The binder, an antibody Fv, covers a surface of Ribonuclease P protein component 1 from Sulfolobaceae that consists of largely hydrophobic strands bordered by loops rich in charged residues. All structures and binding effects described here are inferred by computation, and none has been observed experimentally.

Target sequence: MIDLIGSKIKVLGHSDPSLIGREGIILFETKKTFLIQTQNKIIRVLKSNGIFEIYSENRKVILPGSKLVGRIEKRWL

Starting design: VH: QVQLVQSGAEVKKPGASVKVSCKASGYTSTAYLINWVRQAPGQGLEWMGWISPIIGYTNYAQKVQGRVTMTADTSTSTAYMDLRSLRSDDTAVYYCARIEFSEKDDHLEITQVWGQGTTVTVSS VL: DIVMTQTPLSLSVTPGQPASISCKSSQSLQDHIGYNALYWYLQKPGQPPQLLIYENKHRASGVPDRFSGSGSGTDFTLKISRVEAEDVGIYYCMQNEEMPYTFGQGTKVEIK

Backbone model:
């Protein structure tokens, strides 16, 4: 079970171009969004509209955000 | 319900340090931050920083950067704020606040609980 | 730093009457999704602050529906539709769009 809270994340692509290249630490996630602490702000980023690089458990995974939309509880069982 | 109990009042001299504790009791989640906010006598509120105890990540207000350290002991559910090189203008009530993130009906929900406050008096 | 400016700094209200408090920020608090990083707190006499409204529009758990937030961007308003004796205290707006998080100077609300 991968717990994404505390994982490092980078926005590799997004429909909002102002988000591309943003990186930080996942503080929380909802079904549709990541809550990310960047250098000096917390930003809320839509999952479905992006491609993300995530470091979890010493591994780098590149996923479209559509694969990350869903029930958080399934990751914690 | 989560409750936060802070350590007792402190009287310090300029140049000393103070360490305020903030202990949580009751049910706790893992998706939370501990904010530290102070209030000088008769004045408004001033944010000092926050810690994510589970992640170990901290952010400090620039005004206190270099003089403050925020730590947490998750095994005792206690957060700490250590302020060094005290000045008379550090005299204040120091509050901890627990900010929890959750999701209700696909929306981000924020709940907060505040400690009772710790009076720190710095006098020469 | 983002400066938060509240008006009025003090107001005296007859019980049952409405009250409004304005908060203006020196920069937009609206994020790219449309949420505003604007919070309202009440500090009752002798108590720590308590959260009333988060992200401008959402009442915290247990907060009566006579409290509401409105506005966006740089201009925000807290409204109390019918002030009660328990609403006495100092109201603060706060932003967490950018660090350091900053508060308005406070609005003292009293009952006539």
């Amino acid at each position: 079970m991968i717990d994404l809270i505390g994982s490092k994340i980078k926005v590799l692509g997004h429909s909002d171009p102002s988000l591309i290249g943003r990186e930080g630490i996942i503080l929380f996630e909802t079904k549709k969004t990541f809550l990310i602490q960047t250098q000096n702000k917390i930003i809320r980023v839509l999952k479905s509209n992006g491609i993300f690089e995530i470091y979890s458990e010493n591994r780098k995974v590149i996923l479209p955000g559509s694969k990350l939309v869903g029930r958080i509880e399934k990751r914690w069982l | 319900q989560v409750q936060l109990v802070q350590s007792g009042a402190e009287v310090k001299k300029p140049g000393a340090s103070v360490k305020v504790s903030c202990k949580a009791s009751g049910y706790t989640s893992t998706a939370y931050l501990i904010n530290w906010v102070r209030q000088a006598p008769g004045q408004g509120l001033e944010w000092m920083g926050w810690i994510s105890p589970i992640i170990g990540y901290t952010n400090y207000a620039q005004k206190v950067q270099g003089r403050v350290t925020m730590t947490a002991d998750t095994s005792t559910s206690t957060a700490y704020m250590d302020l060094r090189s005290l000045r008379s203008d550090d005299t204040a009530v120091y509050y901890c606040a627990r900010i929890e993130f959750s999701e209700k009906d696909d929306h981000l929900e924020i709940t907060q609980v505040w400690g009772q406050g710790t009076t720190v008096t710095v006098s020469s | 730093d983002i400066v938060m400016t509240q008006t009025p700094l003090s107001l005296s209200v007859t019980p049952g009457q409405p009250a409004s408090i304005s908060c203006k920020s020196s920069q937009s608090l609206q994020d790219h999704i449309g949420y505003n990083a604007l919070y309202w707190y009440l500090q009752k006499p002798g108590q720590p602050p308590q959260l009333l409204i988060y992200e401008n529009k959402h009442r915290a758990s247990g907060v009566p529906d006579r409290f509401s937030g409105s506005g966006s961007g740089t201009d925000f308003t807290l409204k109390i539709s019918r002030v009660e004796a328990e609403d006495v205290g100092i109201y603060y707006c706060m932003q967490n769009e950018e660090m350091p998080y900053t508060f308005g100077q406070g609005t003292k609300v009293e009952i006539k």

H: and L: mark the binder's heavy and light chains, and unprefixed residues belong to the target. Numbering is sequential along each chain, not by an antibody scheme. Initially, the heavy chain lies against Ile25, Phe28, Leu35 and Gln37, while the light chain meets Asn40, Lys41 and Arg44. Each candidate modifies the incumbent, the best design so far, and is compared with it.

## Candidate 1

In a word, the prediction for H:Phe101→Leu with H:Asp106→Leu is worse. In the incumbent's CDR-H3, H:Phe101 rests on Phe28 and Leu35, while H:Asp106 grazes Lys31. The changes remove an aromatic ring and a charge near a lysine. Either could matter, but the candidate has no reliable pose to examine.

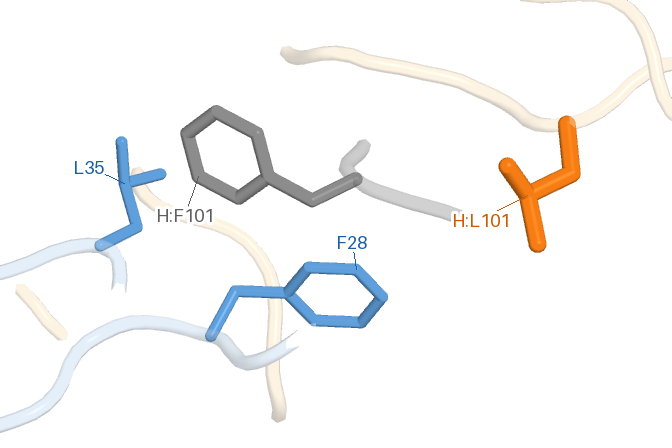
H:Phe101→Leu near Phe28 and Leu35, overlaid on the incumbent's pose, with the old side chain gray, the new one orange and target residues blue. Only one of the repeated predictions is pictured each time, with dashes for its possible hydrogen bonds; the text follows the consensus of the predictions, so the two can differ.

## Candidate 2

The variant carrying H:Ile55→Tyr, H:Leu108→Val and L:Tyr35→Asn is expected to bind far less avidly than the incumbent. The original residues cover Gly6 and Ile25, Phe28 and Thr30, and Arg44, respectively. One side chain grows and two shrink, plausibly spoiling the fit in several places, and no dependable pose emerges.

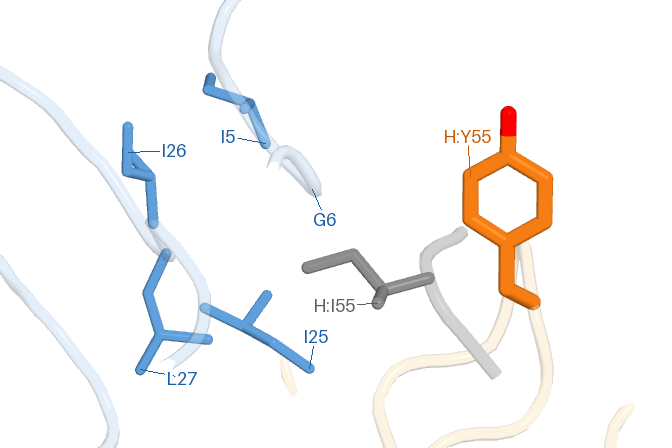
H:Ile55→Tyr, overlaid on the incumbent's pose, near Ile5, Gly6, Ile25 and Leu27.

## Candidate 3

Predicted affinity following H:Ser52→His turns out higher. The CDR-H2 serine makes no lasting contact, whereas histidine hydrogen-bonds to the Leu27 backbone and lies against Leu27 and Phe28. A polar ring seems well suited to a strand offering both backbone and hydrophobic surface. H:Leu33 now reaches Phe28, H:Trp50 reaches Leu27 and H:Asp106 pairs with Lys32, although H:Leu108 leaves Phe28 and Thr30. The change is carried forward.

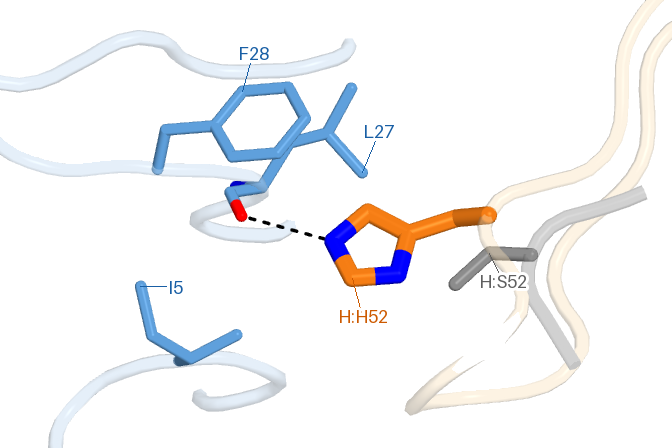
H:Ser52→His beside Ile5, Leu27 and Phe28.

## Candidate 4

Together, H:His52→Val, L:His32→Arg and L:Met99→Leu send predicted binding sharply downward. Valine cannot reproduce the side-chain hydrogen bond to Leu27. L:His32, in CDR-L1, touches Asp16, Leu19 and Arg44 and bonds to the Arg44 backbone, so arginine there risks charge repulsion. L:Met99 adjoins Asn40. With no credible pose, these effects cannot be separated.

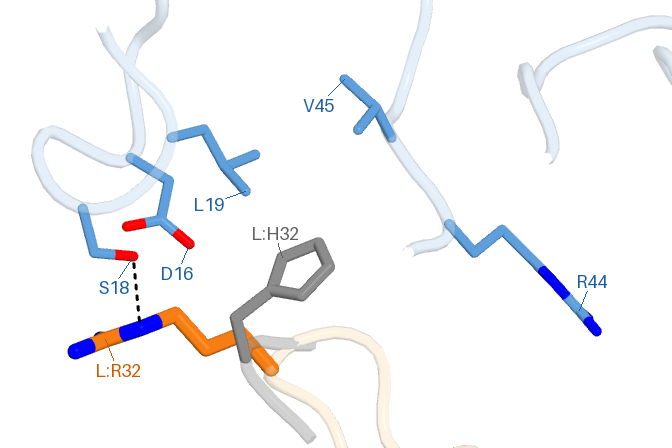
L:His32→Arg near Asp16, Leu19 and Arg44.

## Candidate 5

The computed effect of H:Ala31→Leu with H:Phe101→Val is best described as neutral. In CDR-H1, leucine touches Phe28 as alanine does, while valine at H:101 trades Phe28 for Leu35. H:Glu103 gains contacts with Lys32 and L:Met99 with Ile42, but H:Asp106 loses its salt bridge. These shifts may offset one another, and the incumbent stays.

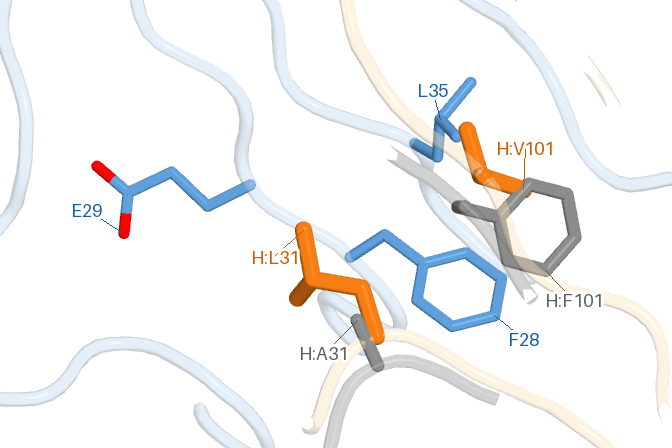
H:Phe101→Val and H:Ala31→Leu beside Phe28, Glu29 and Leu35.

## Candidate 6

With H:Tyr57→Trp and H:Glu103→Arg, the binder is likely to hold the target far more weakly, and its pose is unresolved. H:Tyr57 rests on Gln37. H:Glu103 contacts Thr30, bonds to the Lys31 backbone and forms a salt bridge with Arg71. Reversing its charge in this basic region is a plausible cause, although the bulkier tryptophan may contribute.

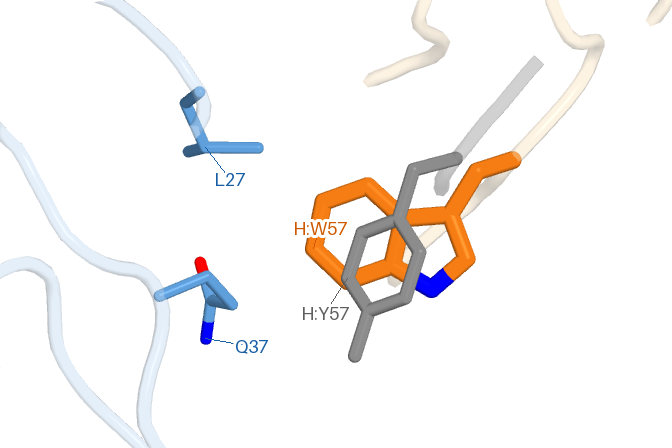
H:Tyr57→Trp, overlaid on the incumbent's pose, near Leu27 and Gln37.

## Candidate 7

Modelled affinity after L:Glu97→Asn is essentially unchanged. The CDR-L3 glutamate forms a salt bridge with Lys41, which asparagine only brushes. The pair apparently adds little, as is common for charges that water can solvate. The incumbent is retained.

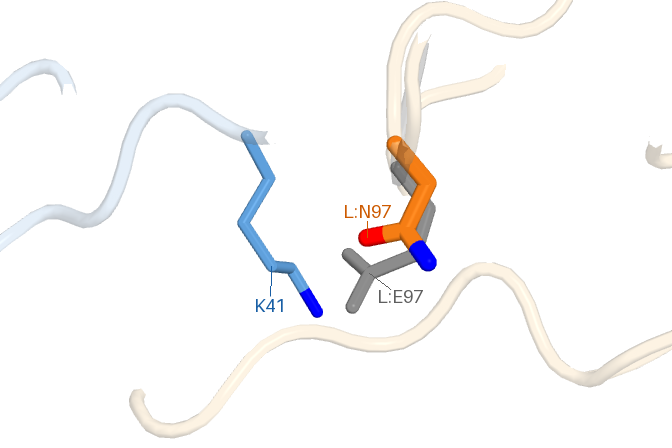
L:Glu97→Asn beside Lys41.

## Candidate 8

For H:Ile54→Lys with L:Glu97→Tyr, the predicted direction of binding is upward. In CDR-H2, lysine replaces an isoleucine with no stable contact and forms a salt bridge with Asp3. Tyrosine gives up the Lys41 salt bridge but both hydrogen-bonds to that lysine and lies against it, and L:Glu98 also gains contact with it. Either site could supply the benefit, and both changes are kept.

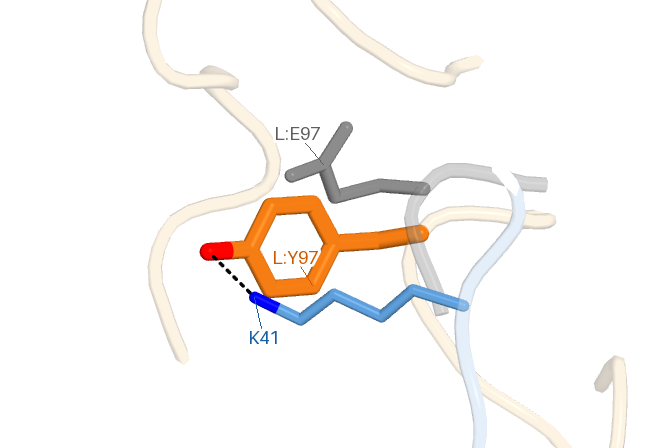
L:Glu97→Tyr beside Lys41.

## Candidate 9

Taken together, L:Tyr35→Gly and L:Tyr97→Asn earn a one-word forecast: worse. Glycine abandons the CDR-L1 contact with Arg44. Asparagine still hydrogen-bonds to Lys41, but neither it nor L:Glu98 nestles against that residue. Reduced coverage of these two long basic side chains may explain the decline.

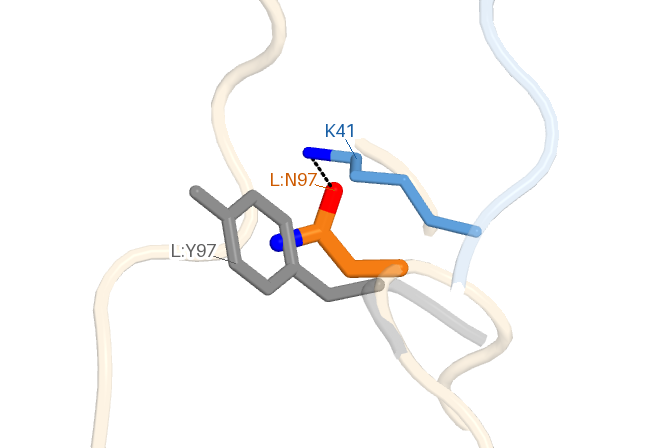
L:Tyr97→Asn beside Lys41.

## Candidate 10

The variant combining H:Tyr32→His, H:Tyr57→Leu and H:Phe101→Tyr is predicted to bind more avidly than the incumbent. Tyrosine at H:101 spans Phe28 and Leu35, where phenylalanine in the incumbent reaches only Phe28. Leucine keeps Gln37 but loses Ile25, H:32 remains marginal to Phe28, and L:Met99 gains Ile42. Broader hydrophobic contact may help, though no change is isolated. All three enter the incumbent.

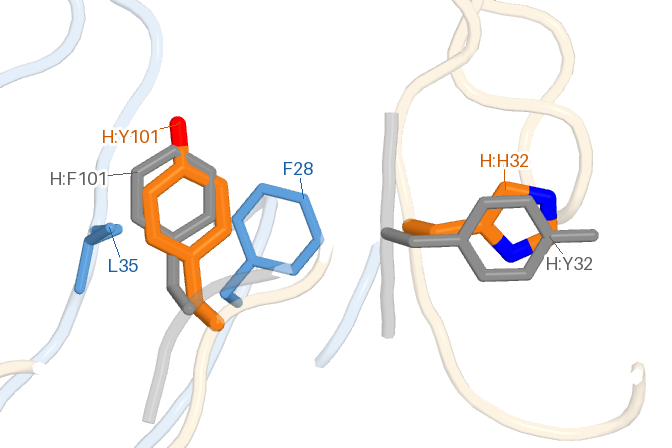
H:Phe101→Tyr and H:Tyr32→His near Phe28 and Leu35.

## Candidate 11

L:Tyr35→Asp leaves computed affinity about where it was. A salt bridge to Arg44 replaces the ring's contact, while H:Leu57 gains Ile25 and H:Asp106 pairs with Lys32. Arg44 appears to accept either an aromatic or an acidic partner here. The tyrosine stays.

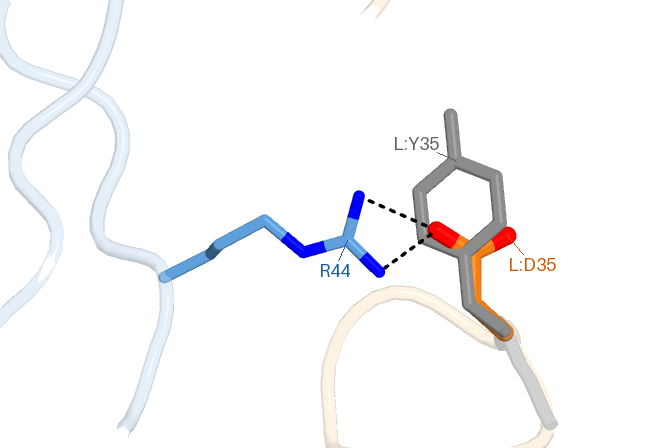
L:Tyr35→Asp beside Arg44.

## Candidate 12

Under H:Leu33→Phe, H:Ile55→Phe and L:Glu55→Gln, expected binding falls steeply, and no trustworthy pose is found. Rings replace aliphatic residues lying against Phe28 and against Ile5 and Gly6, which may crowd the interface. Glutamine also removes the CDR-L2 charge that pairs with Arg44.

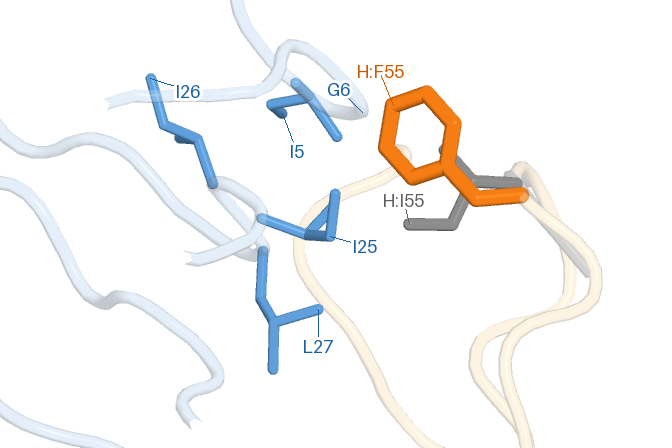
H:Ile55→Phe, overlaid on the incumbent's pose, near Ile5, Gly6, Ile25 and Leu27.

## Candidate 13

The predicted verdict on H:Ala31→Ser, H:His32→Tyr and L:Met99→Arg is worse. The heavy-chain positions relate to Phe28 as before. Arginine keeps the backbone bond to Asn40 and adds another hydrogen bond, but loses methionine's packing against Asn40 and Ile42. H:Trp50 also leaves Ile42, and L:Tyr97 and L:Glu98 loosen from Lys41. These losses seem to outweigh new contacts with Ile25, Lys32 and Arg44.

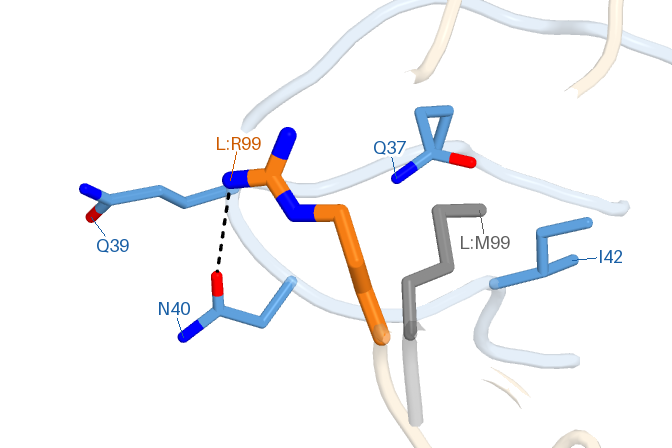
L:Met99→Arg among Gln37, Gln39, Asn40 and Ile42.

## Candidate 14

The H:His52→Tyr and H:Tyr101→Arg variant is likely to bind much less avidly than the incumbent. Tyrosine preserves the histidine's contacts and adds Ile5, though H:Ile55 loses that residue. Arginine keeps Phe28 but not Leu35, and H:Glu103 detaches from Lys31. A positive charge on a hydrophobic patch near lysines is a reasonable suspect, but the larger ring at H:52 may share responsibility.

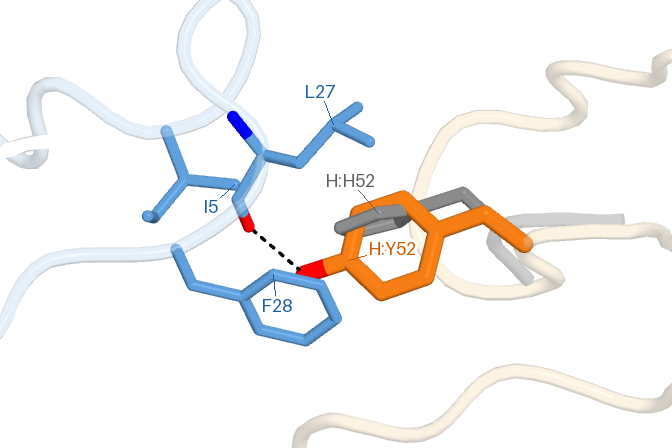
H:His52→Tyr beside Ile5, Leu27 and Phe28.

## Candidate 15

Following H:Leu33→Gly and L:Glu98→Asp, predicted affinity is far lower. Glycine loses Phe28, and the shorter acid leaves Lys41 to hydrogen-bond with Asn40. H:His52 loses its bond to Leu27, H:Trp50 its contact with Ile42 and L:Tyr97 its packing on Lys41. Although H:Ile55 gains Ile25 and H:Leu108 gains Phe28, the pattern suggests that one or both original residues support their neighbours.

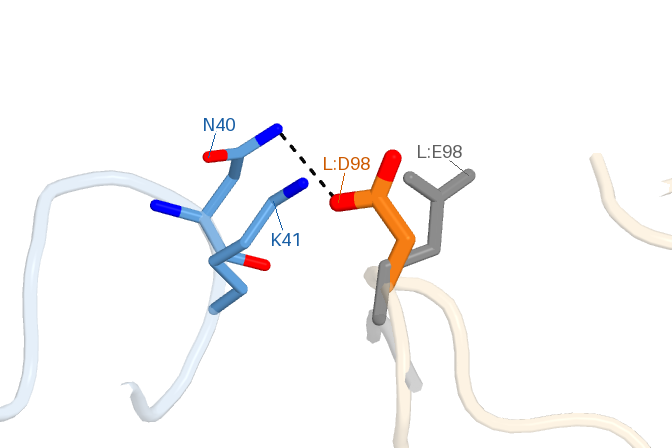
L:Glu98→Asp beside Asn40 and Lys41.

## Candidate 16

For H:Leu33→Phe alone, the modelled trend in binding is downward. The ring contacts Leu27 and Ile42 in place of Phe28, while H:Leu57 gains Ile25 and H:Asp106 pairs with Lys32. The added contacts do not explain the decline, but leucine may simply fit Phe28 better. This change could account for part of the loss in candidate 12.

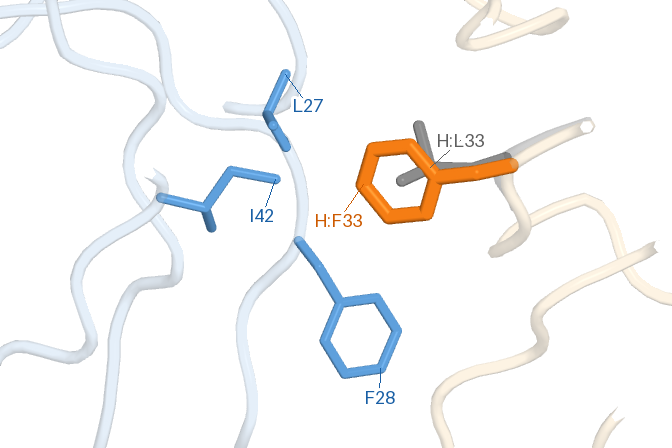
H:Leu33→Phe among Leu27, Phe28 and Ile42.

## Resulting design

Candidate 10 is the best design overall, with a confidently modelled interface and far better predicted binding than the start. It carries H:Tyr32→His, H:Ser52→His, H:Ile54→Lys, H:Tyr57→Leu, H:Phe101→Tyr and L:Glu97→Tyr.

Final sequence: VH: QVQLVQSGAEVKKPGASVKVSCKASGYTSTAHLINWVRQAPGQGLEWMGWIHPKIGLTNYAQKVQGRVTMTADTSTSTAYMDLRSLRSDDTAVYYCARIEYSEKDDHLEITQVWGQGTTVTVSS VL: DIVMTQTPLSLSVTPGQPASISCKSSQSLQDHIGYNALYWYLQKPGQPPQLLIYENKHRASGVPDRFSGSGSGTDFTLKISRVEAEDVGIYYCMQNYEMPYTFGQGTKVEIK

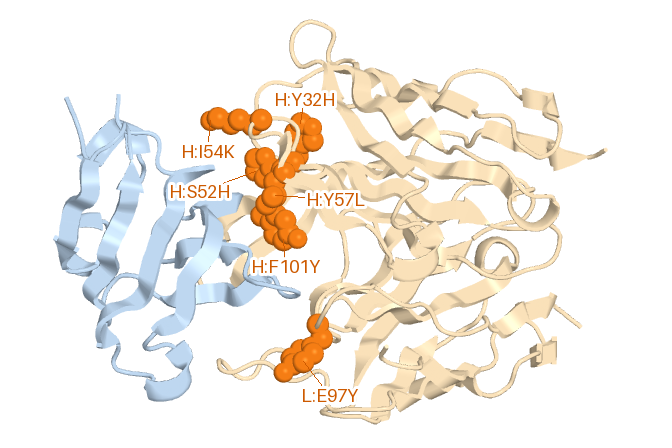
The whole final complex, with the target pale blue, the binder pale orange and side chains that differ from the start as orange spheres.

## What the target favors

The predictions favor close coverage of Leu27, Phe28, Leu35 and Ile42 by H:Leu33, H:Trp50, H:Tyr101 and L:Met99. The clearest single gain is histidine at H:52, which combines packing with a hydrogen bond to the Leu27 backbone. At H:33, leucine is preferred to phenylalanine.

Around this core, the favored design places lysine at H:54 opposite Asp3, isoleucine at H:55 against Ile5 and Gly6, and glutamate at H:103 along Thr30 to Lys32. Tyrosine at L:97 and glutamate at L:98 cover Lys41. Arg44 meets L:His32, L:Glu55 and, about equally well, tyrosine or aspartate at L:35. A salt bridge alone does not guarantee a predicted gain.

The predictions argue against arginine at H:101, H:103, L:32 or L:99, aromatic rings at H:55, and glycine at H:33 or L:35. Each was tested only alongside other changes, so these cautions remain provisional.